# Reading a nanobody interface on an N-acetyltransferase

The surface covered here is a mixed patch of an Actinomycetes N-acetyltransferase: arginines and acidic residues surround a small greasy area, and helices, strands and loops all contribute. The binder is a nanobody, which reaches this patch through its three CDR loops and a few framework residues. Nothing here has been tested at the bench: the structures and every effect on binding are a model's predictions.

Target sequence: MSVSVREAPERKRFEVLVDDQVVGFAVYHVEDGRGAIPHTEVDPAHGGRGLASELVHTVLERARQREELILPYCPFVAAYIRKHSEYLDLVPIEERDTFGLSAVS

Starting binder sequence: DVQLVESGGGVVQPGGSLRLSCVASGYPVKYSYSGWYRQAPGKEREKVAHIYQSGHILYADSAKGRFTISRDESKNTVYLQMNSLRPEDTAAYYCRAIDLRTSRRYWGQGTLVTVSS

Backbone model:
Amino acid sequence: MSVSVREAPERKRFEVLVDDQVVGFAVYHVEDGRGAIPHTEVDPAHGGRGLASELVHTVLERARQREELILPYCPFVAAYIRKHSEYLDLVPIEERDTFGLSAVS
Amino acid sequence: DVQLVESGGGVVQPGGSLRLSCVASGYPVKYSYSGWYRQAPGKEREKVAHIYQSGHILYADSAKGRFTISRDESKNTVYLQMNSLRPEDTAAYYCRAIDLRTSRRYWGQGTLVTVSS
């Protein structure tokens, strides 16, 4: 069994795969160096395996490597950043209230 | 106007040390991501070290144990202390910043580091 995450830029998303089958994705589109993440989903048949967290972790790490900031409109991603505060550094300061991230500072 | 001014580059023998400085004007470094990149002739620009607004620091594998990035908010300056320098550290070193208040990105003009035997 293999789990991997890949970019699909023409579909404006990252995809998580199990044994080469796409089982989930995170919408990701970049404008002016800011990656908006409005939606994340994983096939319920693969739920409880940490795939959504692995997907989000990969997206945030790739954004960090590329020096892209993050607008986490998806509540799962905002919650992930709240629990992993090292990624708060990717959220523009003036947007943090919008995503419920000001108290983590 | 935003400006990043690097200094501290030069020629040094292997095993030597240099301290690079990046003085920022036009934004406070305490609200920024800051880092150092380098580019050797014929190679792609690569990350060396960066410091996040929170104070978290990440180093490239090639820099770990030898280089230290730091930030002095009172002088609005980011430093790279480079110890145990090797010929493969020879490159142009560039200061990089992202002002997290505006999401604007900046590069310095670069400072040349040459490590020669």

Numbers simply count along each chain, so the binder's do not follow an antibody scheme. At the start, the binder's Tyr33, Tyr37, Arg96 and Ile98 gather around the target's Glu67. Its Tyr52 and Leu58 lie on the target's Arg64, Ser54 meets Asp89, and Leu100 covers Leu69 and Ile93. Each candidate below changes the parent, the best design so far, and replaces it only if predicted binding improves.

## The Gly33 edge and the Arg64 face

What does Arg105Leu do, near the end of CDR3?

Prediction: binding is greatly reduced. In the parent, the Arg105 side chain hydrogen-bonds to the backbone of the target's Gly33 and Glu67 and packs against Gly33. The model finds no reliable placement for the candidate, so its new contacts are unknown. A likely reason is that leucine's side chain cannot hydrogen-bond.

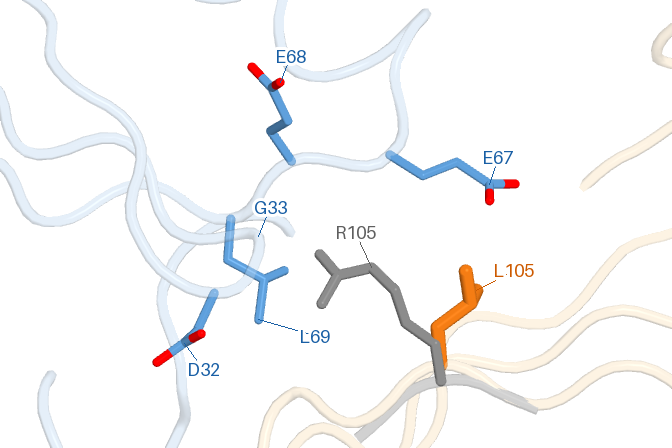
Arg105Leu laid onto the parent's pose, near the target's Gly33 and Glu67, with the old side chain gray, the new one orange and the target's residues blue. Throughout, dashed lines are the polar contacts of just the one model drawn; the text counts only contacts that most of the models share.

Now Tyr52Lys in CDR2 is paired with Leu100Trp in CDR3. How does the pair fare?

Prediction: this is a far poorer binder. Tyr52 lies against the target's Arg64 and Asp89, while Leu100 packs on Leu69 and Ile93 and pairs with Ile93 backbone to backbone. Lysine may be unwelcome because it brings positive charge close to Arg64, but the pair cannot be separated, and the candidate's own pose is uncertain.

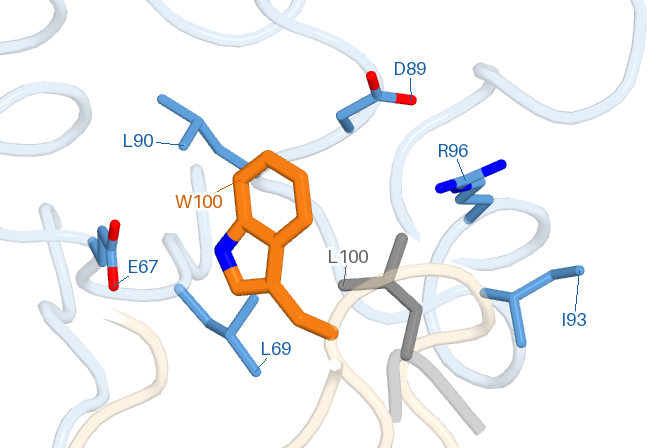
Leu100Trp beside the target's Leu69 and Ile93.

What if Tyr31Val in CDR1 is combined with Tyr52Phe in CDR2?

Prediction: the effect is strongly negative. The parent's Tyr31 packs on the target's Ile93, and Tyr52 on Arg64 and Asp89. Valine is smaller and not aromatic, so it may cover Ile93 less well. Phenylalanine keeps the ring at 52 and loses only the hydroxyl. Which change matters more is left open.

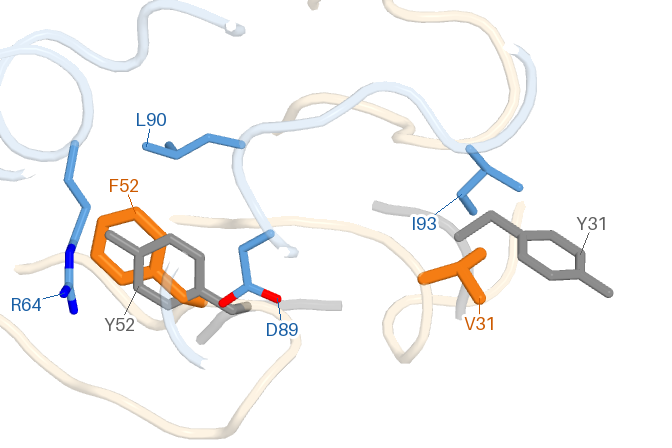
Tyr31Val and Tyr52Phe, with the target's Arg64, Asp89 and Ile93.

Leu58Trp in CDR2 comes with Arg105Phe in CDR3. Does added aromatic surface help?

Prediction: affinity falls sharply. Leu58 packs on the target's Arg64, and Arg105 holds the backbone of Gly33 and Glu67. Phenylalanine, like leucine before it, has no side-chain hydrogen bond to offer there, which may account for much of the loss. The part played by Trp58 remains unknown.

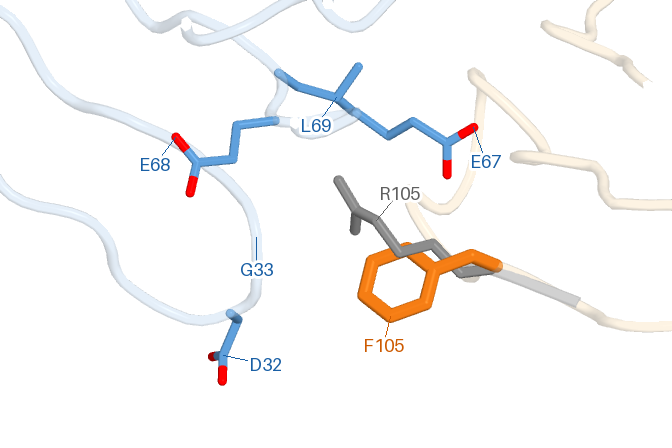
Arg105Phe laid onto the parent's pose, near the target's Gly33 and Glu67.

Ser54 in CDR2 faces an acidic residue. What does Ser54Arg do?

Prediction: there is a large loss in binding. Ser54 hydrogen-bonds to the target's Asp89 through both its side chain and its backbone. Arginine's positive charge looks suited to an acid, yet the model cannot seat the candidate with confidence. Its much greater size is a plausible reason.

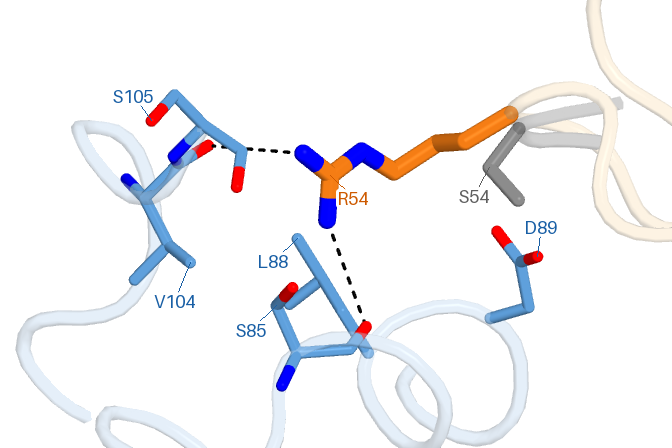
Ser54Arg and the target's Asp89, with Ser85 and Leu88 nearby.

## From Ile93 across to Arg34

What happens when Tyr31Ser in CDR1 is joined by Ser103Arg in CDR3?

Prediction: binding is much reduced. Tyr31 packs on the target's Ile93, and Ser103 packs on the target's Arg34. An arginine at 103 would set like charges near each other, a probable handicap, though serine at 31 also gives up an aromatic ring. The two effects are not isolated.

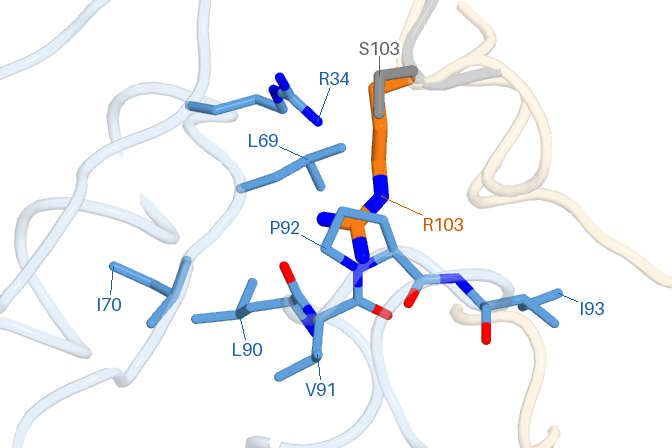
Ser103Arg laid onto the parent's pose, near the target's Arg34, Leu69 and Pro92.

If positive charge faces Arg34, would a negative one suit it? The candidate is Ile98Val with Ser103Asp, both in CDR3.

Prediction: it is a far poorer binder. The parent's Ile98 packs on the target's Glu67 and Leu69, and Ser103 on Arg34. Opposite charges at 103 and Arg34 should attract, so the contacts do not explain the result. Valine's smaller size at 98 could contribute, but no candidate tests it alone.

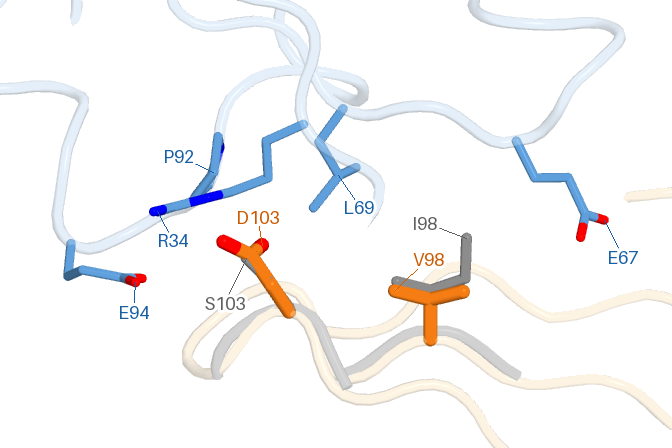
Ile98Val and Ser103Asp laid onto the parent's pose, near the target's Arg34, Glu67 and Leu69.

How much rests on one hydroxyl? Consider Ser54Ala.

Prediction: affinity falls by a large margin. Alanine is about as small as serine but cannot make the side-chain hydrogen bond to the target's Asp89, the likeliest source of the loss. The backbone hydrogen bond could in principle survive, but no dependable pose shows whether it does.

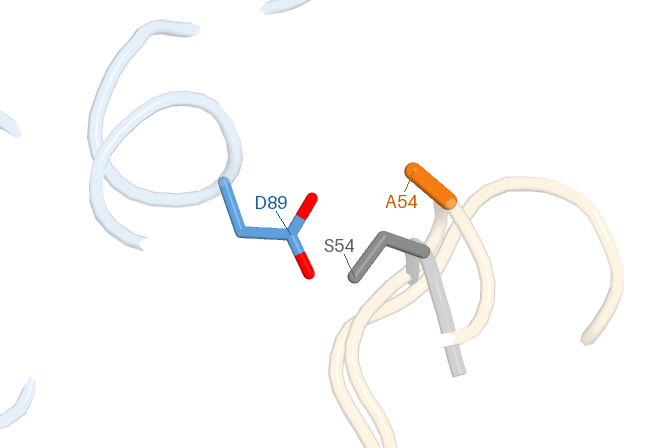
Ser54Ala at the target's Asp89.

Leu100 meets the greasy part of the patch. What does Leu100Tyr do on its own?

Prediction: the effect is strongly negative. Leu100 packs on the target's Leu69 and Ile93, beside its backbone pairing with Ile93. Tyrosine is bulkier and carries a polar hydroxyl, so it may fit this greasy spot poorly. The candidate's pose is too uncertain to show where the ring goes.

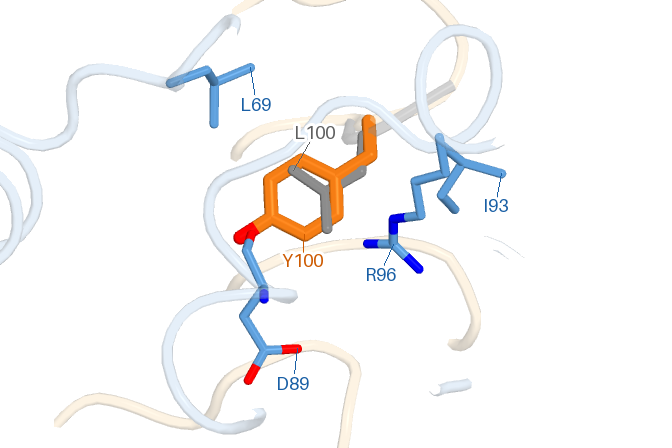
Leu100Tyr laid onto the parent's pose, near the target's Leu69 and Ile93.

Can another polar side chain replace Gln53 in CDR2? The change is Gln53His.

Prediction: binding drops a great deal. Gln53 hydrogen-bonds to the target's Arg96. Histidine can also hydrogen-bond, so the parent's contacts do not say why it fares so badly, and the model gives no trustworthy new ones.

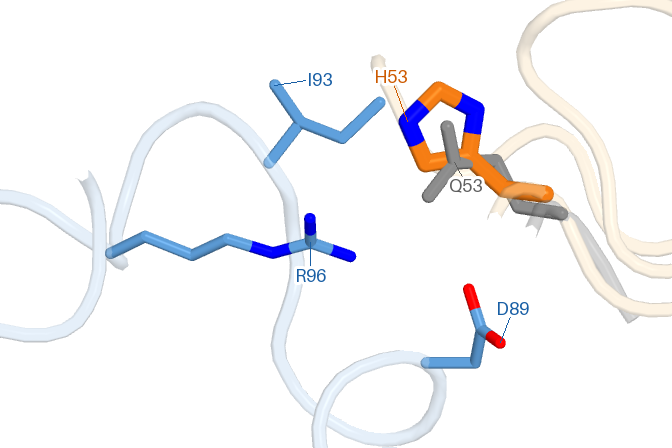
Gln53His with the target's Asp89, Ile93 and Arg96.

Arg101 and Thr102 sit at the tip of CDR3. What follows from Arg101Pro with Thr102Ile?

Prediction: a large loss, with no settled pose. This is surprising, because both parent residues make only slight contact with the target's Glu94. Proline may restrict the loop's backbone, but the contacts neither confirm this nor separate the two changes.

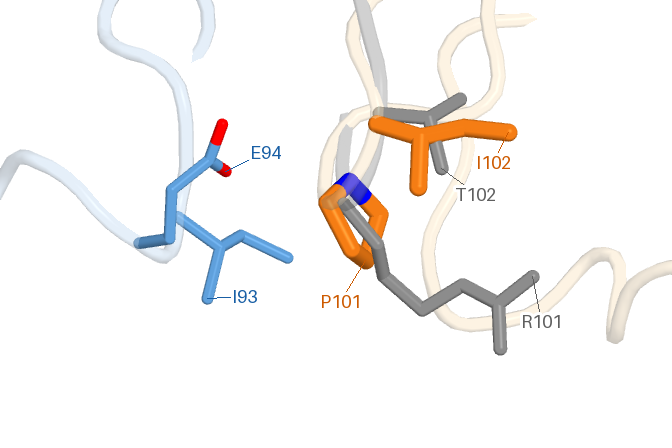
Arg101Pro and Thr102Ile laid onto the parent's pose, near the target's Ile93 and Glu94.

## Between Glu67 and Asp89

Tyr33Asn in CDR1 is combined with Tyr52Phe in CDR2. What is the effect?

Prediction: binding is greatly improved, and this candidate becomes the parent. Tyr33 had hydrogen-bonded to and packed on the target's Glu67; Asn33 instead hydrogen-bonds to the backbone of Asp89. Phe52 still packs on Arg64 and Asp89, as Tyr52 did, presumably because the aromatic ring is kept. The gain belongs to the pair, since neither change is tried alone. Tyr52Phe also appeared in the losing pair with Tyr31Val, so its company matters.

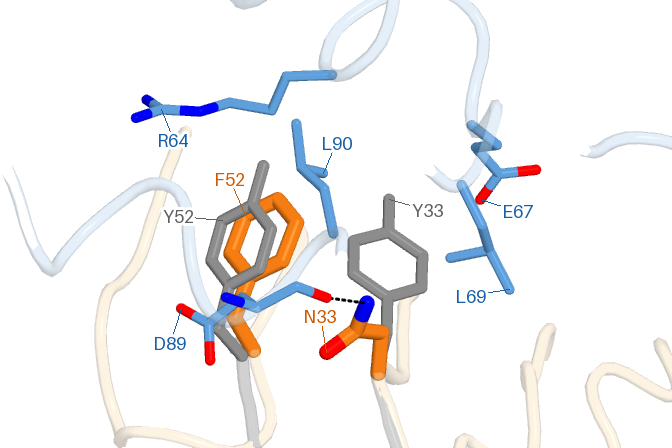
Tyr33Asn and Tyr52Phe among the target's Arg64, Glu67 and Asp89.

From this new parent, what do Tyr31Phe and Leu100Phe do together?

Prediction: affinity falls sharply. Tyr31 packs on the target's Ile93, and Leu100 on Leu69 and Ile93. Phenylalanine keeps the ring at 31, while at 100 it is bulkier than leucine, which may be the greater burden. That is only an inference, as the changes come together and the pose is unreliable.

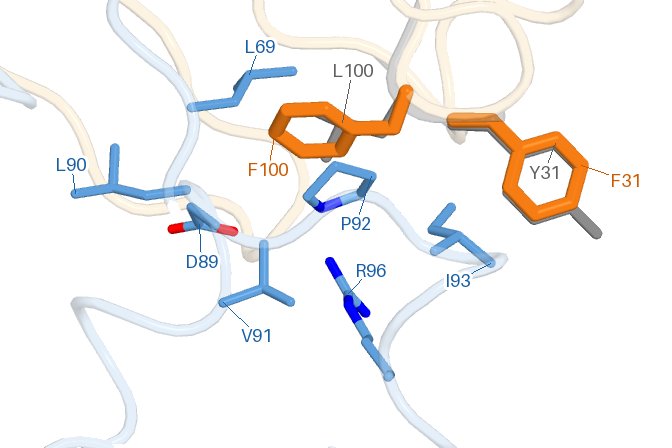
Tyr31Phe and Leu100Phe laid onto the parent's pose, near the target's Leu69 and Ile93.

Would leucine at two CDR3 positions, Ile98Leu and Ser103Leu, suit the greasy area?

Prediction: this is a much poorer binder. In the current parent, Ser103 hydrogen-bonds to the target's Arg34, and Ile98 packs on Glu67 and Leu69. Leucine at 103 cannot keep that hydrogen bond, a possible reason for part of the loss. The share due to Leu98 is unknown.

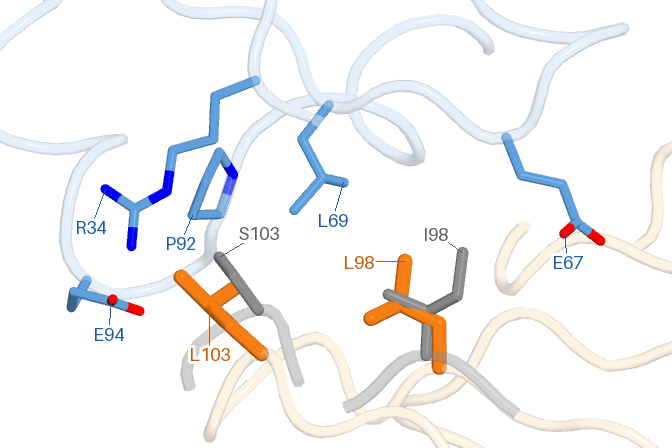
Ile98Leu and Ser103Leu, with the target's Arg34, Glu67 and Leu69.

## Arg34 and its neighbors, then back to Glu67

What does Ser103Pro do?

Prediction: binding is essentially unchanged, so the parent stays. Pro103 gives up the hydrogen bond to the target's Arg34 but packs on Arg34, Leu69 and Pro92. Elsewhere, the binder's Ile98 no longer packs on Leu69. The added packing may roughly offset what is lost.

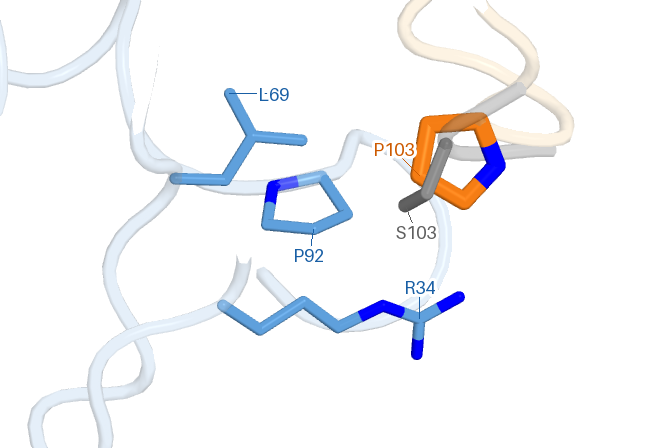
Ser103Pro against the target's Arg34, Leu69 and Pro92.

The binder's Arg96, in CDR3, faces an acid. What does Arg96Ile cost or gain?

Prediction: binding is reduced, clearly but not drastically. Arg96 packs on the target's Glu67 and forms a salt bridge with it. Isoleucine has no charge to answer the acid and holds no steady contact. The binder's His50 now packs on Glu67 and His56 on Glu86, but Gln53 loses its hydrogen bond to the target's own Arg96.

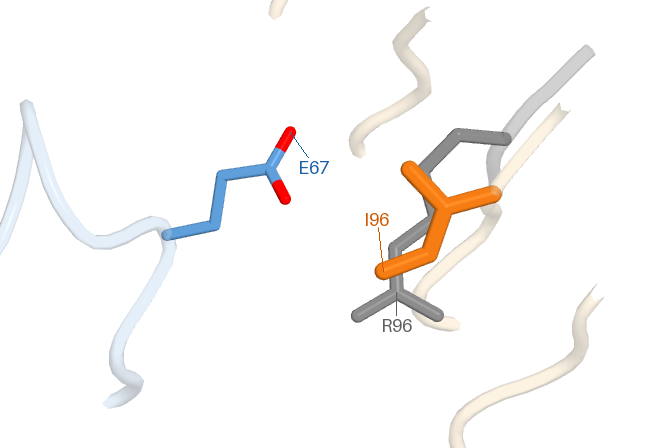
Arg96Ile facing the target's Glu67.

Position 103 comes up again, with Ser103Thr. What changes?

Prediction: this is a better binder, and it becomes the parent. Thr103 keeps serine's hydrogen bond to the target's Arg34 and also packs on Arg34, Leu69 and Pro92. Threonine has both a hydroxyl and an extra methyl group, which fits this combination of contacts.

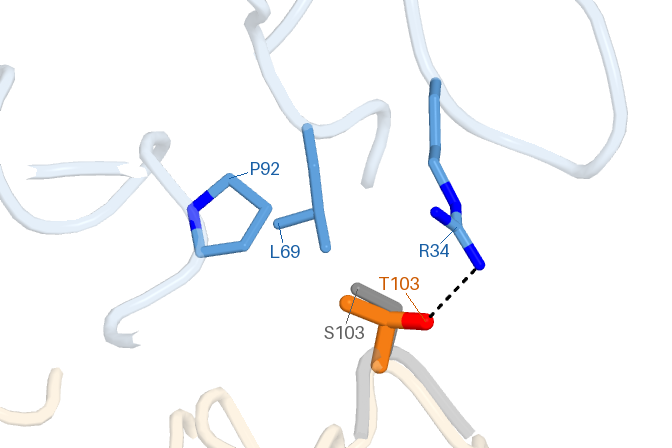
Ser103Thr with the target's Arg34, Leu69 and Pro92.

Asn33 now sits close to acidic residues. Does Asn33Arg take advantage of them?

Prediction: the effect is strongly negative. Asn33's hydrogen bond to the backbone of the target's Asp89 disappears, and Arg33 only grazes Arg64, Glu67, Asp89 and Leu90. The binder's Tyr37 stops packing on Glu67, and Ile98 on Leu69. The larger side chain may disturb its surroundings.

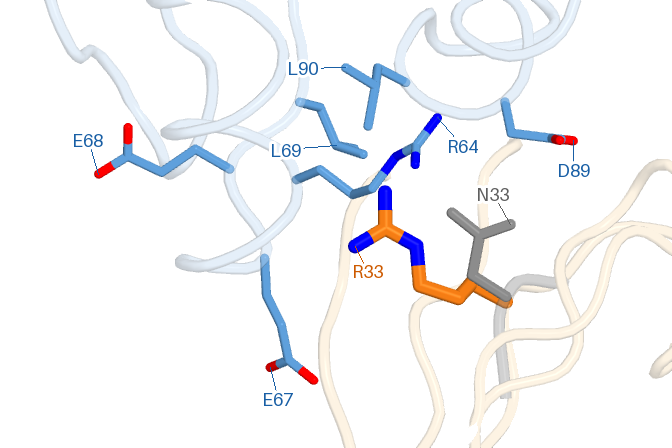
Asn33Arg near the target's Arg64, Glu67 and Asp89.

Can a shorter polar residue stand in for Arg105? The change is Arg105Asn.

Prediction: there is a large loss. Arg105 hydrogen-bonds to the backbone of the target's Asp32, Gly33 and Glu67 and packs on Gly33, whereas Asn105 keeps no steady contact. The binder's His50 gains packing on Glu67, but Arg96 loses its own packing there and Gln53 its hydrogen bond to the target's Arg96. Asparagine is polar but probably too short.

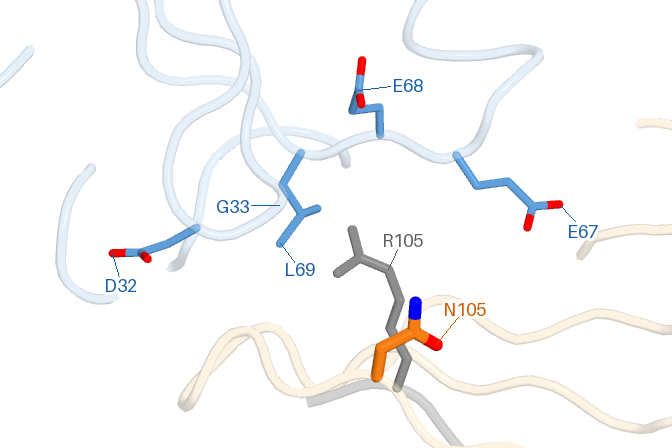
Arg105Asn near the target's Asp32, Gly33 and Glu67.

## The full interface

The best design overall carries Tyr33Asn, Tyr52Phe and Ser103Thr. It is predicted to bind far better than the starting design, and the model is confident of its interface.

Final binder sequence: DVQLVESGGGVVQPGGSLRLSCVASGYPVKYSNSGWYRQAPGKEREKVAHIFQSGHILYADSAKGRFTISRDESKNTVYLQMNSLRPEDTAAYYCRAIDLRTTRRYWGQGTLVTVSS

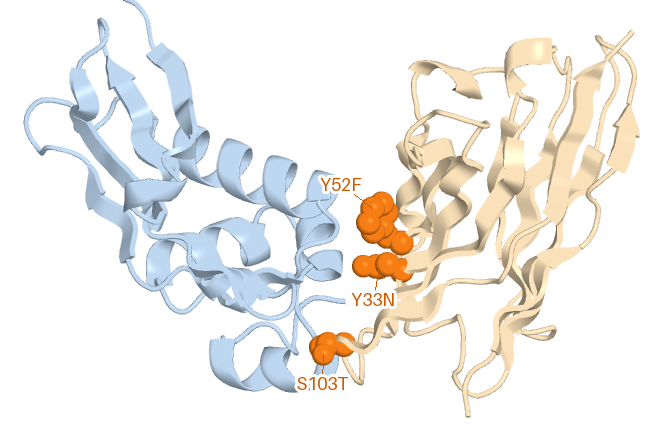
The whole final complex, with the target pale blue, the binder pale orange and the side chains that differ from the start shown as orange spheres.

## What this target wants from a binder

The predictions favor a long, hydrogen-bonding arginine at binder position 105, reaching the backbone around the target's Gly33. Leucine and asparagine each cost a great deal there. They also favor a small hydroxyl residue at 54 for Asp89, since both alanine and arginine fare badly, and glutamine at 53 over histidine. A positive charge at 96 suits Glu67.

For the greasy area, leucine at 100 is preferred: tyrosine alone brings a large loss, and tryptophan and phenylalanine fail in pairs. At 103, threonine combines a hydrogen bond to Arg34 with packing, while proline only breaks even. Arginine, aspartate and leucine at 103 were seen only in losing pairs, so their own effects are uncertain.

Asparagine at 33 and an aromatic ring at 52 do well together, though their separate shares are unknown; arginine at 33 is best avoided. Keeping Tyr31, Leu58, Ile98, Arg101 and Thr102 is the cautious choice, because changes there were tried only in losing pairs. The broad lesson is to match both charge and size: a suitable charge did not rescue arginine at 54, and polarity alone did not rescue asparagine at 105.